Student: The target is the helix-hairpin-helix DNA-binding motif class 1 domain-containing protein from Alteromonas lipolytica, possibly just one domain of it: MTLAMLGGFSQASADSLTMTDEVKQVASTEALLNINTASLEQLMALPGIGKSKAAAIIQYREAQGPFTSIDDLINVKGIGHKMLAKLTGAIEAR

The starting antibody Fv, numbered sequentially along its heavy (H:) and light (L:) chains, is: VH: EVQLQESGPSLVKPSQTLSLTCSVTGDSVSSNSLSWIRKFPGNKLEYMGYILDGGSKYYHPSLKSRISITRDTSKNQHYLQLSSVTTEDTATYYCANVLGEYWGEGTLVTVSA VL: DIVLTQSPATLSVTPGDSVSLSCRASQSVEDFLHWYQQKSHESPRLLIKYASELESGIPSRFSGSGSGTDFTLSINSVETEDFGMYFCQQKYDKPFTFGGGTKLEIK

Modelled complex:
Amino acid sequence: MTLAMLGGFSQASADSLTMTDEVKQVASTEALLNINTASLEQLMALPGIGKSKAAAIIQYREAQGPFTSIDDLINVKGIGHKMLAKLTGAIEAR
Amino acid sequence: EVQLQESGPSLVKPSQTLSLTCSVTGDSVSSNSLSWIRKFPGNKLEYMGYILDGGSKYYHPSLKSRISITRDTSKNQHYLQLSSVTTEDTATYYCANVLGEYWGEGTLVTVSA
Amino acid sequence: DIVLTQSPATLSVTPGDSVSLSCRASQSVEDFLHWYQQKSHESPRLLIKYASELESGIPSRFSGSGSGTDFTLSINSVETEDFGMYFCQQKYDKPFTFGGGTKLEIK
Repeated sequence: MTLAMLGGFSQASADSLTMTDEVKQVASTEALLNINTASLEQLMALPGIGKSKAAAIIQYREAQGPFTSIDDLINVKGIGHKMLAKLTGAIEAR
Repeated sequence: EVQLQESGPSLVKPSQTLSLTCSVTGDSVSSNSLSWIRKFPGNKLEYMGYILDGGSKYYHPSLKSRISITRDTSKNQHYLQLSSVTTEDTATYYCANVLGEYWGEGTLVTVSA
Repeated sequence: DIVLTQSPATLSVTPGDSVSLSCRASQSVEDFLHWYQQKSHESPRLLIKYASELESGIPSRFSGSGSGTDFTLSINSVETEDFGMYFCQQKYDKPFTFGGGTKLEIK
């Protein structure tokens, strides 16, 4: 049982996990970065994301509305398929 | 200005859990995003992981089964727990903001029987 | 893992000398290479970010260059407070890694 995760994970995300199948048991030690709410500093913590790409992500979501999936990052200037593959497993769009 | 300070026991026995606290103080502008780095004897640095504002986390793969990085935003404190320690976990432990601009003073933890 | 190899391991100089420290990555890290200084009994101090961007408050005698796999930290006219350890770090790919360090010492 992952200890501290219960406290940090109890805030809402558990609701979607209990709705359906075996997908539920993901209250793990790694929580993903939500690209729809992440600050410039948080985005810059991601591998290969500096100030320019982080600013571009924020500018895109402010202009076009929230990302509906992480795949939508391909529409952000400077983010190609190679970069998106590197970010898979570290980010989410909620 | 933001200040970071590590605290916890300086001696831990093998197989126990190493627990450290990083206290964040300073001006009203602060970040709840923090990382942990350790420096082994011999000047080898290892980036252990981070927790970001909003709760997202990253752990070094070699530590993933033993590490927990958490925080209590009401106390402006971050916590590192490393379970099942061995003498190879002897190091100076630092907390730092995720961009590496501010570091705590570091705390030496010795793992010894 | 991306290995960062720093050379030389030790560099002995007289204050006033100009020096260059090398960091070589085992694969391209683009410009996601950062430099830290750590003096005895102190915490690491960020000097250069993104290969060449000088961190605020760092003296202009420090500069960084390179991209891809080969990076250089230069110190123009070393001052007595510059002696200590220098580390490079990549944040291009996980796990994030540091080089083994270069010790800058007085001759």

Tutor: Every structure and outcome here is computed, and none has been confirmed by experiment.

Student: H:D53 in CDR-H2 rests against target Q42 and hydrogen-bonds to it through its backbone. Is H:D53N predicted to strengthen or weaken binding?

Tutor: Predicted to weaken it, so the starting design remains the running best. The variant has no reliable pose from which to read contacts. Asparagine keeps the shape but removes the charge, which may matter, though the old contacts don't show why.

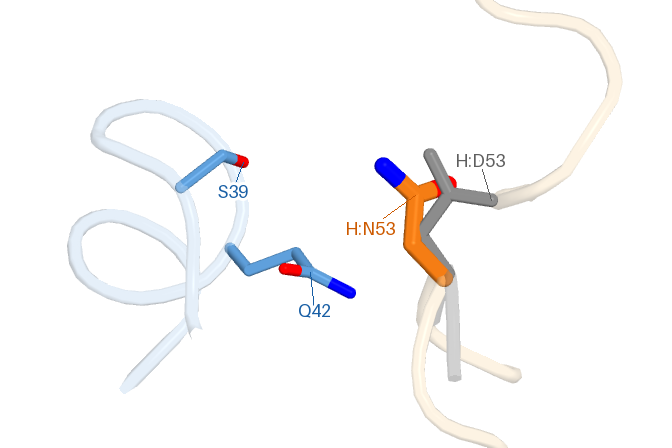
H:D53N laid onto the earlier pose near target S39 and Q42, with the old side chain gray, the new one orange and target residues blue. These views use one predicted model apiece and draw its polar contacts as dashes; some don't hold up in repeat predictions, and the text doesn't count them.

Student: L:K91 in CDR-L3 makes a backbone-to-backbone hydrogen bond with target G48. What is the expected outcome of L:K91N?

Tutor: Likely comparable to the running best, which stays. The pose shifts but the bond survives, plausibly because it needs no lysine side chain.

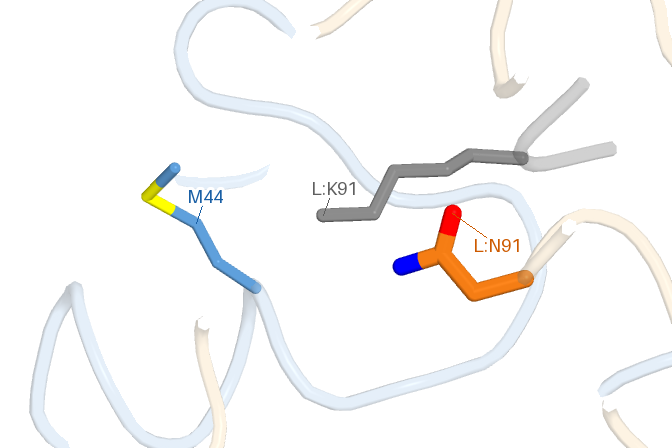
L:K91N beside target M44.

Student: H:S33 in CDR-H1 grazes target E41 and Q42. L:Y92 in CDR-L3 bonds backbone to backbone with target G48, and lies against target K86, hydrogen-bonding through both backbone and side chain. Is H:S33D + L:Y92D worth it?

Tutor: Probably, yes. A gain in binding is predicted, and this becomes the running best. In a shifted pose, H:D33 hydrogen-bonds to Q42 but sits near the like charge of E41. L:D92 keeps its backbone bonds and forms a salt bridge with K86. That charge pairing looks favorable, but this variant can't divide the credit between the substitutions.

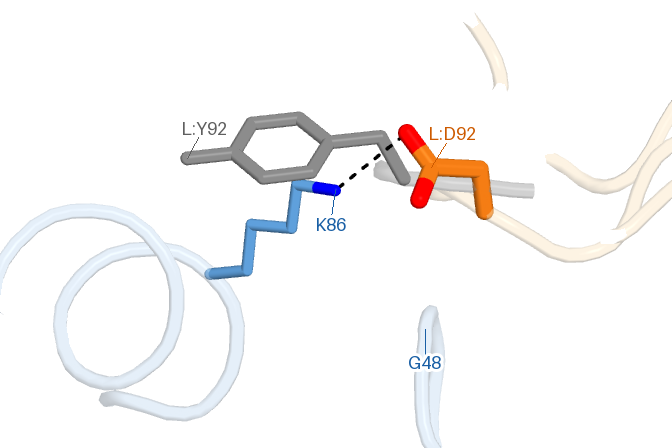
L:Y92D with target G48 and K86.

Student: L:F32 in CDR-L1 covers target G48, I49 and G50. With L:F32Q, does the antibody bind better or worse than the running best?

Tutor: Much better in the prediction, and it is carried forward. L:Q32 contacts only G48, while a salt bridge appears elsewhere, between L:E53 and target K51. A glycine-rich loop offers much polar backbone and may suit a flexible amide better than a rigid ring, though the contacts only partly explain so large a gain.

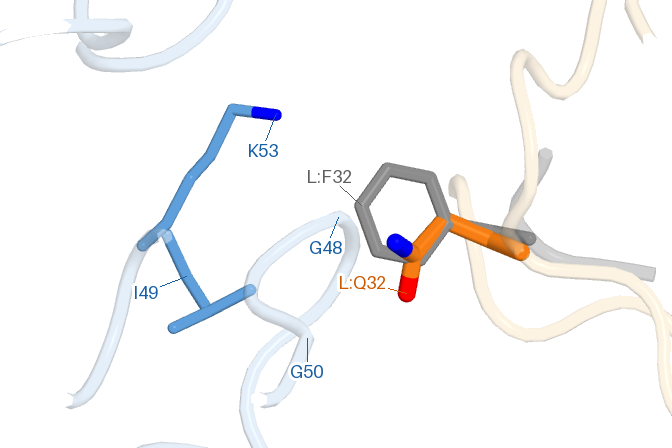
L:F32Q with target G48, I49, G50 and K53.

Student: H:S30 in CDR-H1 only brushes target E41. Should H:S30N be considered a gain-of-binding variant?

Tutor: No, it is predicted to be neutral, and serine stays. Asparagine has the same marginal contact, so the position seems too peripheral for this swap to matter.

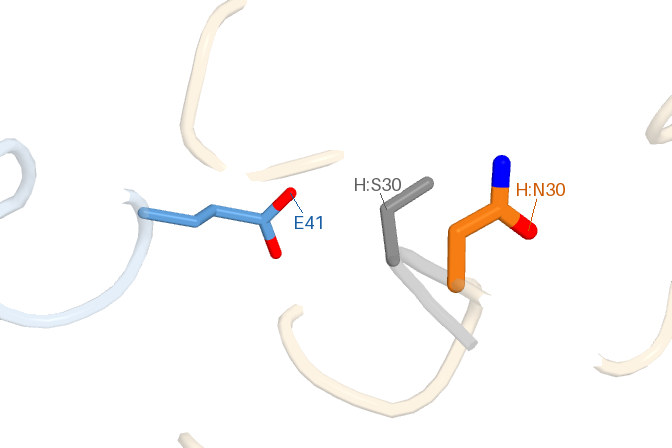
H:S30N near target E41.

Student: Back to L:K91 and its backbone bond with target G48. Would L:K91Y strengthen or weaken binding?

Tutor: It is predicted to weaken it greatly, so lysine stays. No trustworthy pose emerges. Since asparagine is tolerated, losing the charge is an unlikely cause; the bulky ring may instead crowd the loop that meets G48.

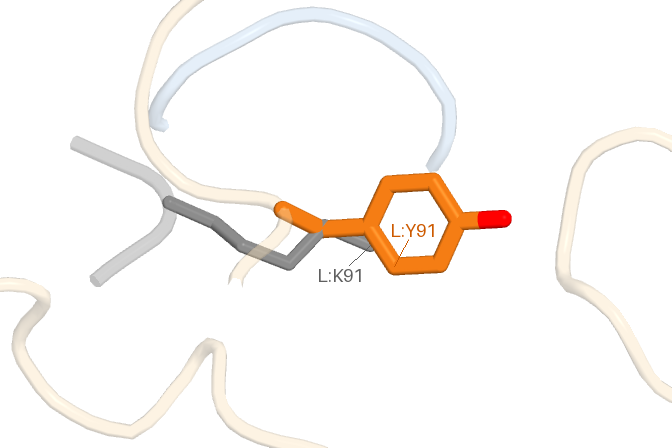
L:K91Y, with no target residue near enough to draw.

Student: L:D93 in CDR-L3 leans on target K86. How is L:D93S expected to compare with the running best?

Tutor: Likely about level, so it isn't kept. The pose moves, and serine just skims target P47 and K86. The aspartate makes no salt bridge here, which may be why it is dispensable.

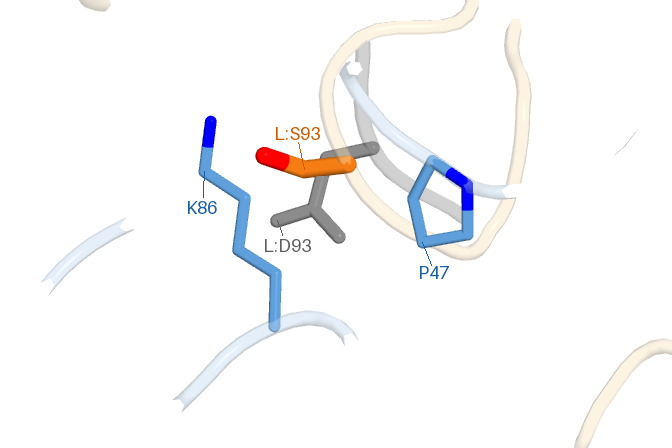
L:D93S with target P47 and K86.

Student: L:D92 has backbone bonds to target G48 and K86, plus the salt bridge with K86. Is the reversion L:D92Y worth making?

Tutor: Probably not; predicted binding falls sharply, and aspartate stays. Tyrosine keeps the G48 bond and touches K86, but loses both the salt bridge and the backbone bond to that lysine. The pose shifts, and H:V98 and H:E101 lose their contacts with target E41. This isolates the value of L:D92 in the running best, probably through its charge.

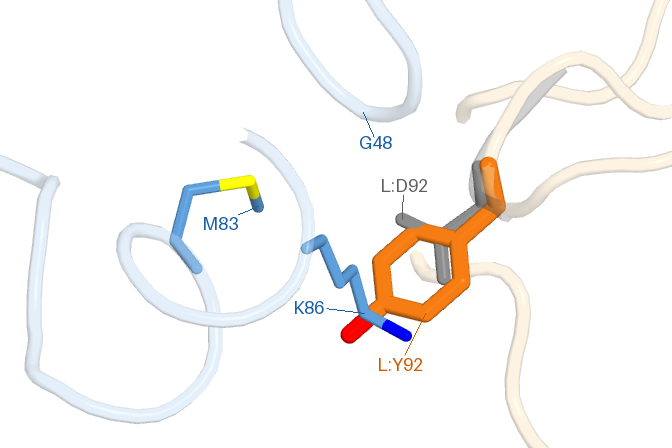
L:D92Y with target G48, M83 and K86.

Student: H:K57 in CDR-H2 lies against target E30. Is binding better or worse with H:K57T?

Tutor: Neither; modelled binding is about equal, and the running best stands. Threonine hydrogen-bonds to the backbone of target A31 through its own backbone and side chain. H:S56 also bonds to A31 and H:Y59 to target E30, while L:D92 loses its backbone bond to target K86. These changes may offset each other, so extra hydrogen bonds needn't mean a gain.

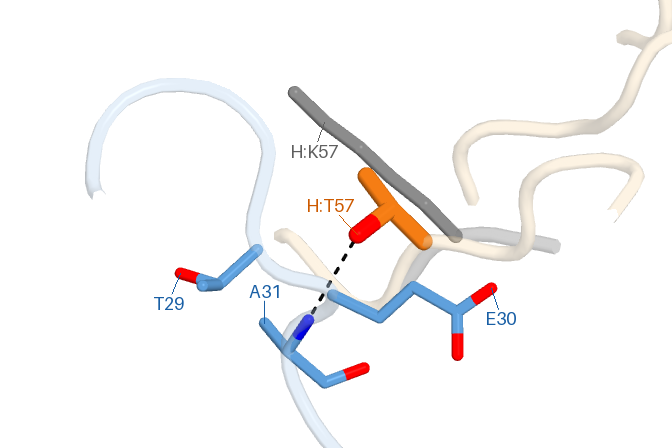
H:K57T with target T29, E30 and A31.

Student: Does L:D92F, replacing the aspartate that bonds to target G48 and salt-bridges target K86, count as gain-of-binding?

Tutor: No, it shows a large predicted loss and is set aside. The pose shifts, and H:E101 moves away from the like charge of target E41. Phenylalanine keeps both backbone bonds and sits against K86, which points to the missing salt bridge as the main cost.

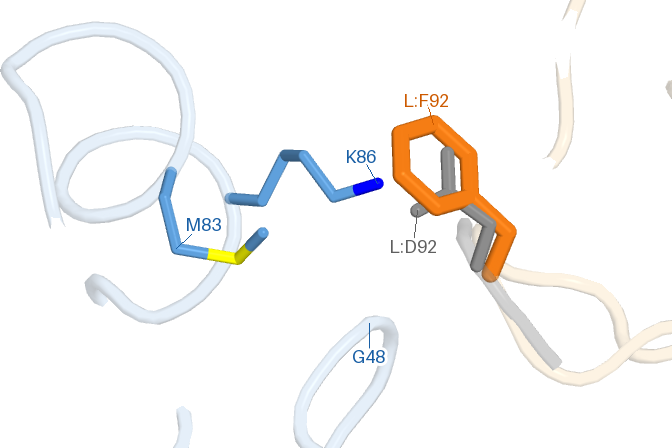
L:D92F with target G48, M83 and K86.

Student: L:D92 pairs with the charge of target K86, and L:D93 rests against it. Does L:D92F + L:D93S strengthen or weaken binding?

Tutor: It weakens predicted binding greatly, so both aspartates stay. L:F92 keeps the backbone bonds without the salt bridge, L:S93 grazes target P47 and K86, and H:S56 gains a bond to the backbone of target A31. Given the single variants, L:D92F probably accounts for the loss.

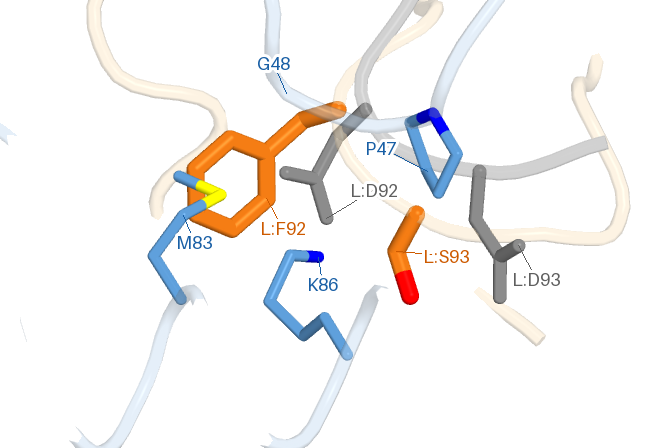
L:D92F + L:D93S with target P47, G48, M83 and K86.

Student: What outcome is expected from H:K57V, at the lysine touching target E30?

Tutor: Likely comparable binding, so lysine stays. Valine touches E30 too. With threonine also neutral, this position doesn't appear to need a positive charge.

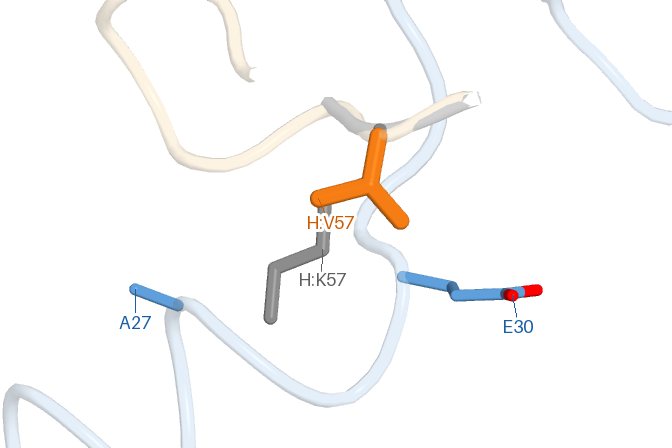
H:K57V near target A27 and E30, with the old binder laid onto the new pose.

Student: I'm thinking about L:D92W in place of the aspartate that meets target G48 and salt-bridges target K86. Worth it?

Tutor: Probably not; a steep drop is predicted, and the running best is unchanged. Tryptophan keeps the backbone bonds and spreads over target G48, M83 and K86, while L:D93 loses touch with K86. As with the other aromatics, surface contact apparently can't replace the charge pair.

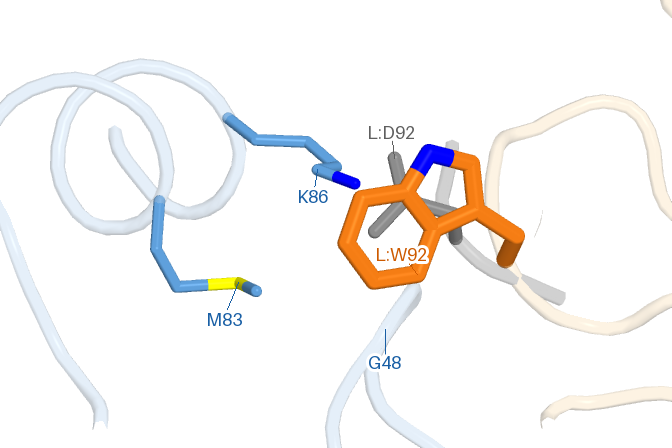
L:D92W with target G48, M83 and K86.

Student: L:F96 in CDR-L3 sits against target P47. Tell me whether the L:F96M variant holds the target more or less tightly than the running best.

Tutor: Neither; predicted binding looks about equal, so phenylalanine stays. Methionine leaves P47 and barely reaches target A45, while L:Y50 gains a hydrogen bond to the backbone of target K51. That bond may compensate, or the ring may contribute little.

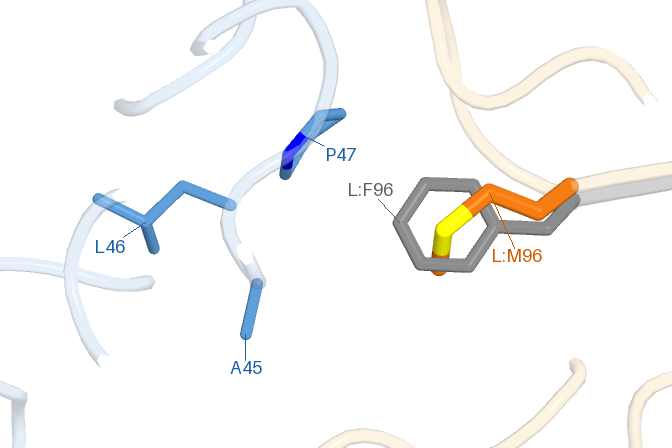
L:F96M with target A45, L46 and P47.

Student: H:S56 in CDR-H2 contacts target L33 in the running best. Is H:S56A a gain-of-binding variant?

Tutor: Yes, it gains predicted binding and becomes the running best. Alanine nestles against both target L32 and L33. A methyl group probably suits these leucines better than a hydroxyl, which is costly to shield from water.

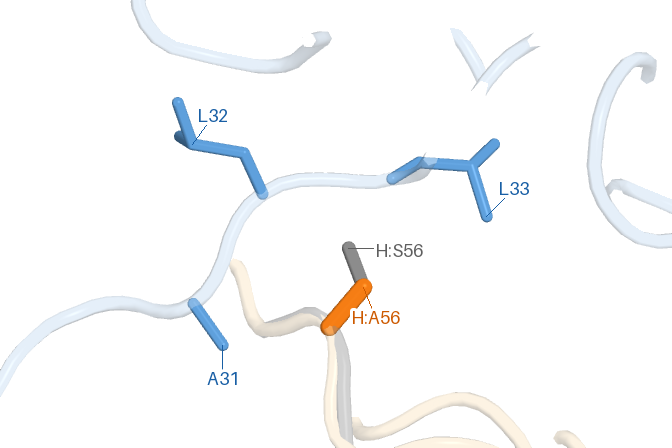
H:S56A with target A31, L32 and L33, with the old binder laid onto the new pose.

Student: Which design is best overall?

Tutor: The one carrying H:S33D + H:S56A + L:F32Q + L:Y92D, which has a confidently modelled interface and is predicted to bind far better than the start: VH: EVQLQESGPSLVKPSQTLSLTCSVTGDSVSSNDLSWIRKFPGNKLEYMGYILDGGAKYYHPSLKSRISITRDTSKNQHYLQLSSVTTEDTATYYCANVLGEYWGEGTLVTVSA VL: DIVLTQSPATLSVTPGDSVSLSCRASQSVEDQLHWYQQKSHESPRLLIKYASELESGIPSRFSGSGSGTDFTLSINSVETEDFGMYFCQQKDDKPFTFGGGTKLEIK

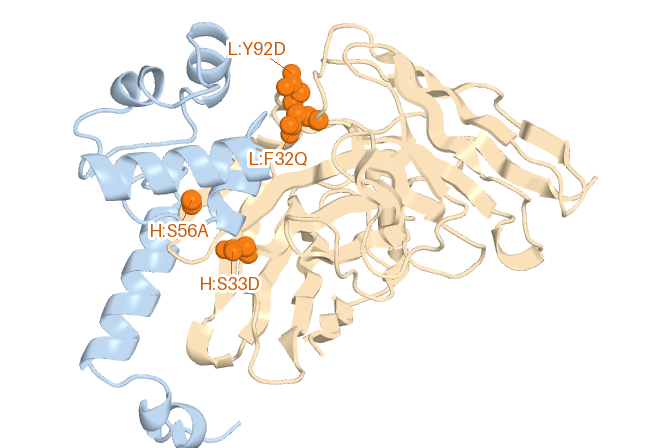
The whole final complex, with the target pale blue, the binder pale orange and the side chains that differ from the start as orange spheres.

Student: What does this target want from a binder?

Tutor: The predictions favor an acidic side chain at L:92 facing target K86, with backbone bonds from L:91 and L:92 to target G48. Beside that glycine loop, they prefer glutamine to phenylalanine at L:32. At target L32 and L33 they favor a small nonpolar residue at H:56.

H:Y50, H:L52, H:V98 and H:L99 supply largely nonpolar contact along the target's E41 to A45 stretch, and L:E30 pairs with target K53, though no variant tests these. H:D33 and H:D53 hydrogen-bond to target Q42, but the separate value of H:D33 is unknown. H:30, H:57, L:93 and L:96 tolerate the substitutions tried. The predictions argue against aromatics at L:92, tyrosine at L:91 and asparagine in place of H:D53.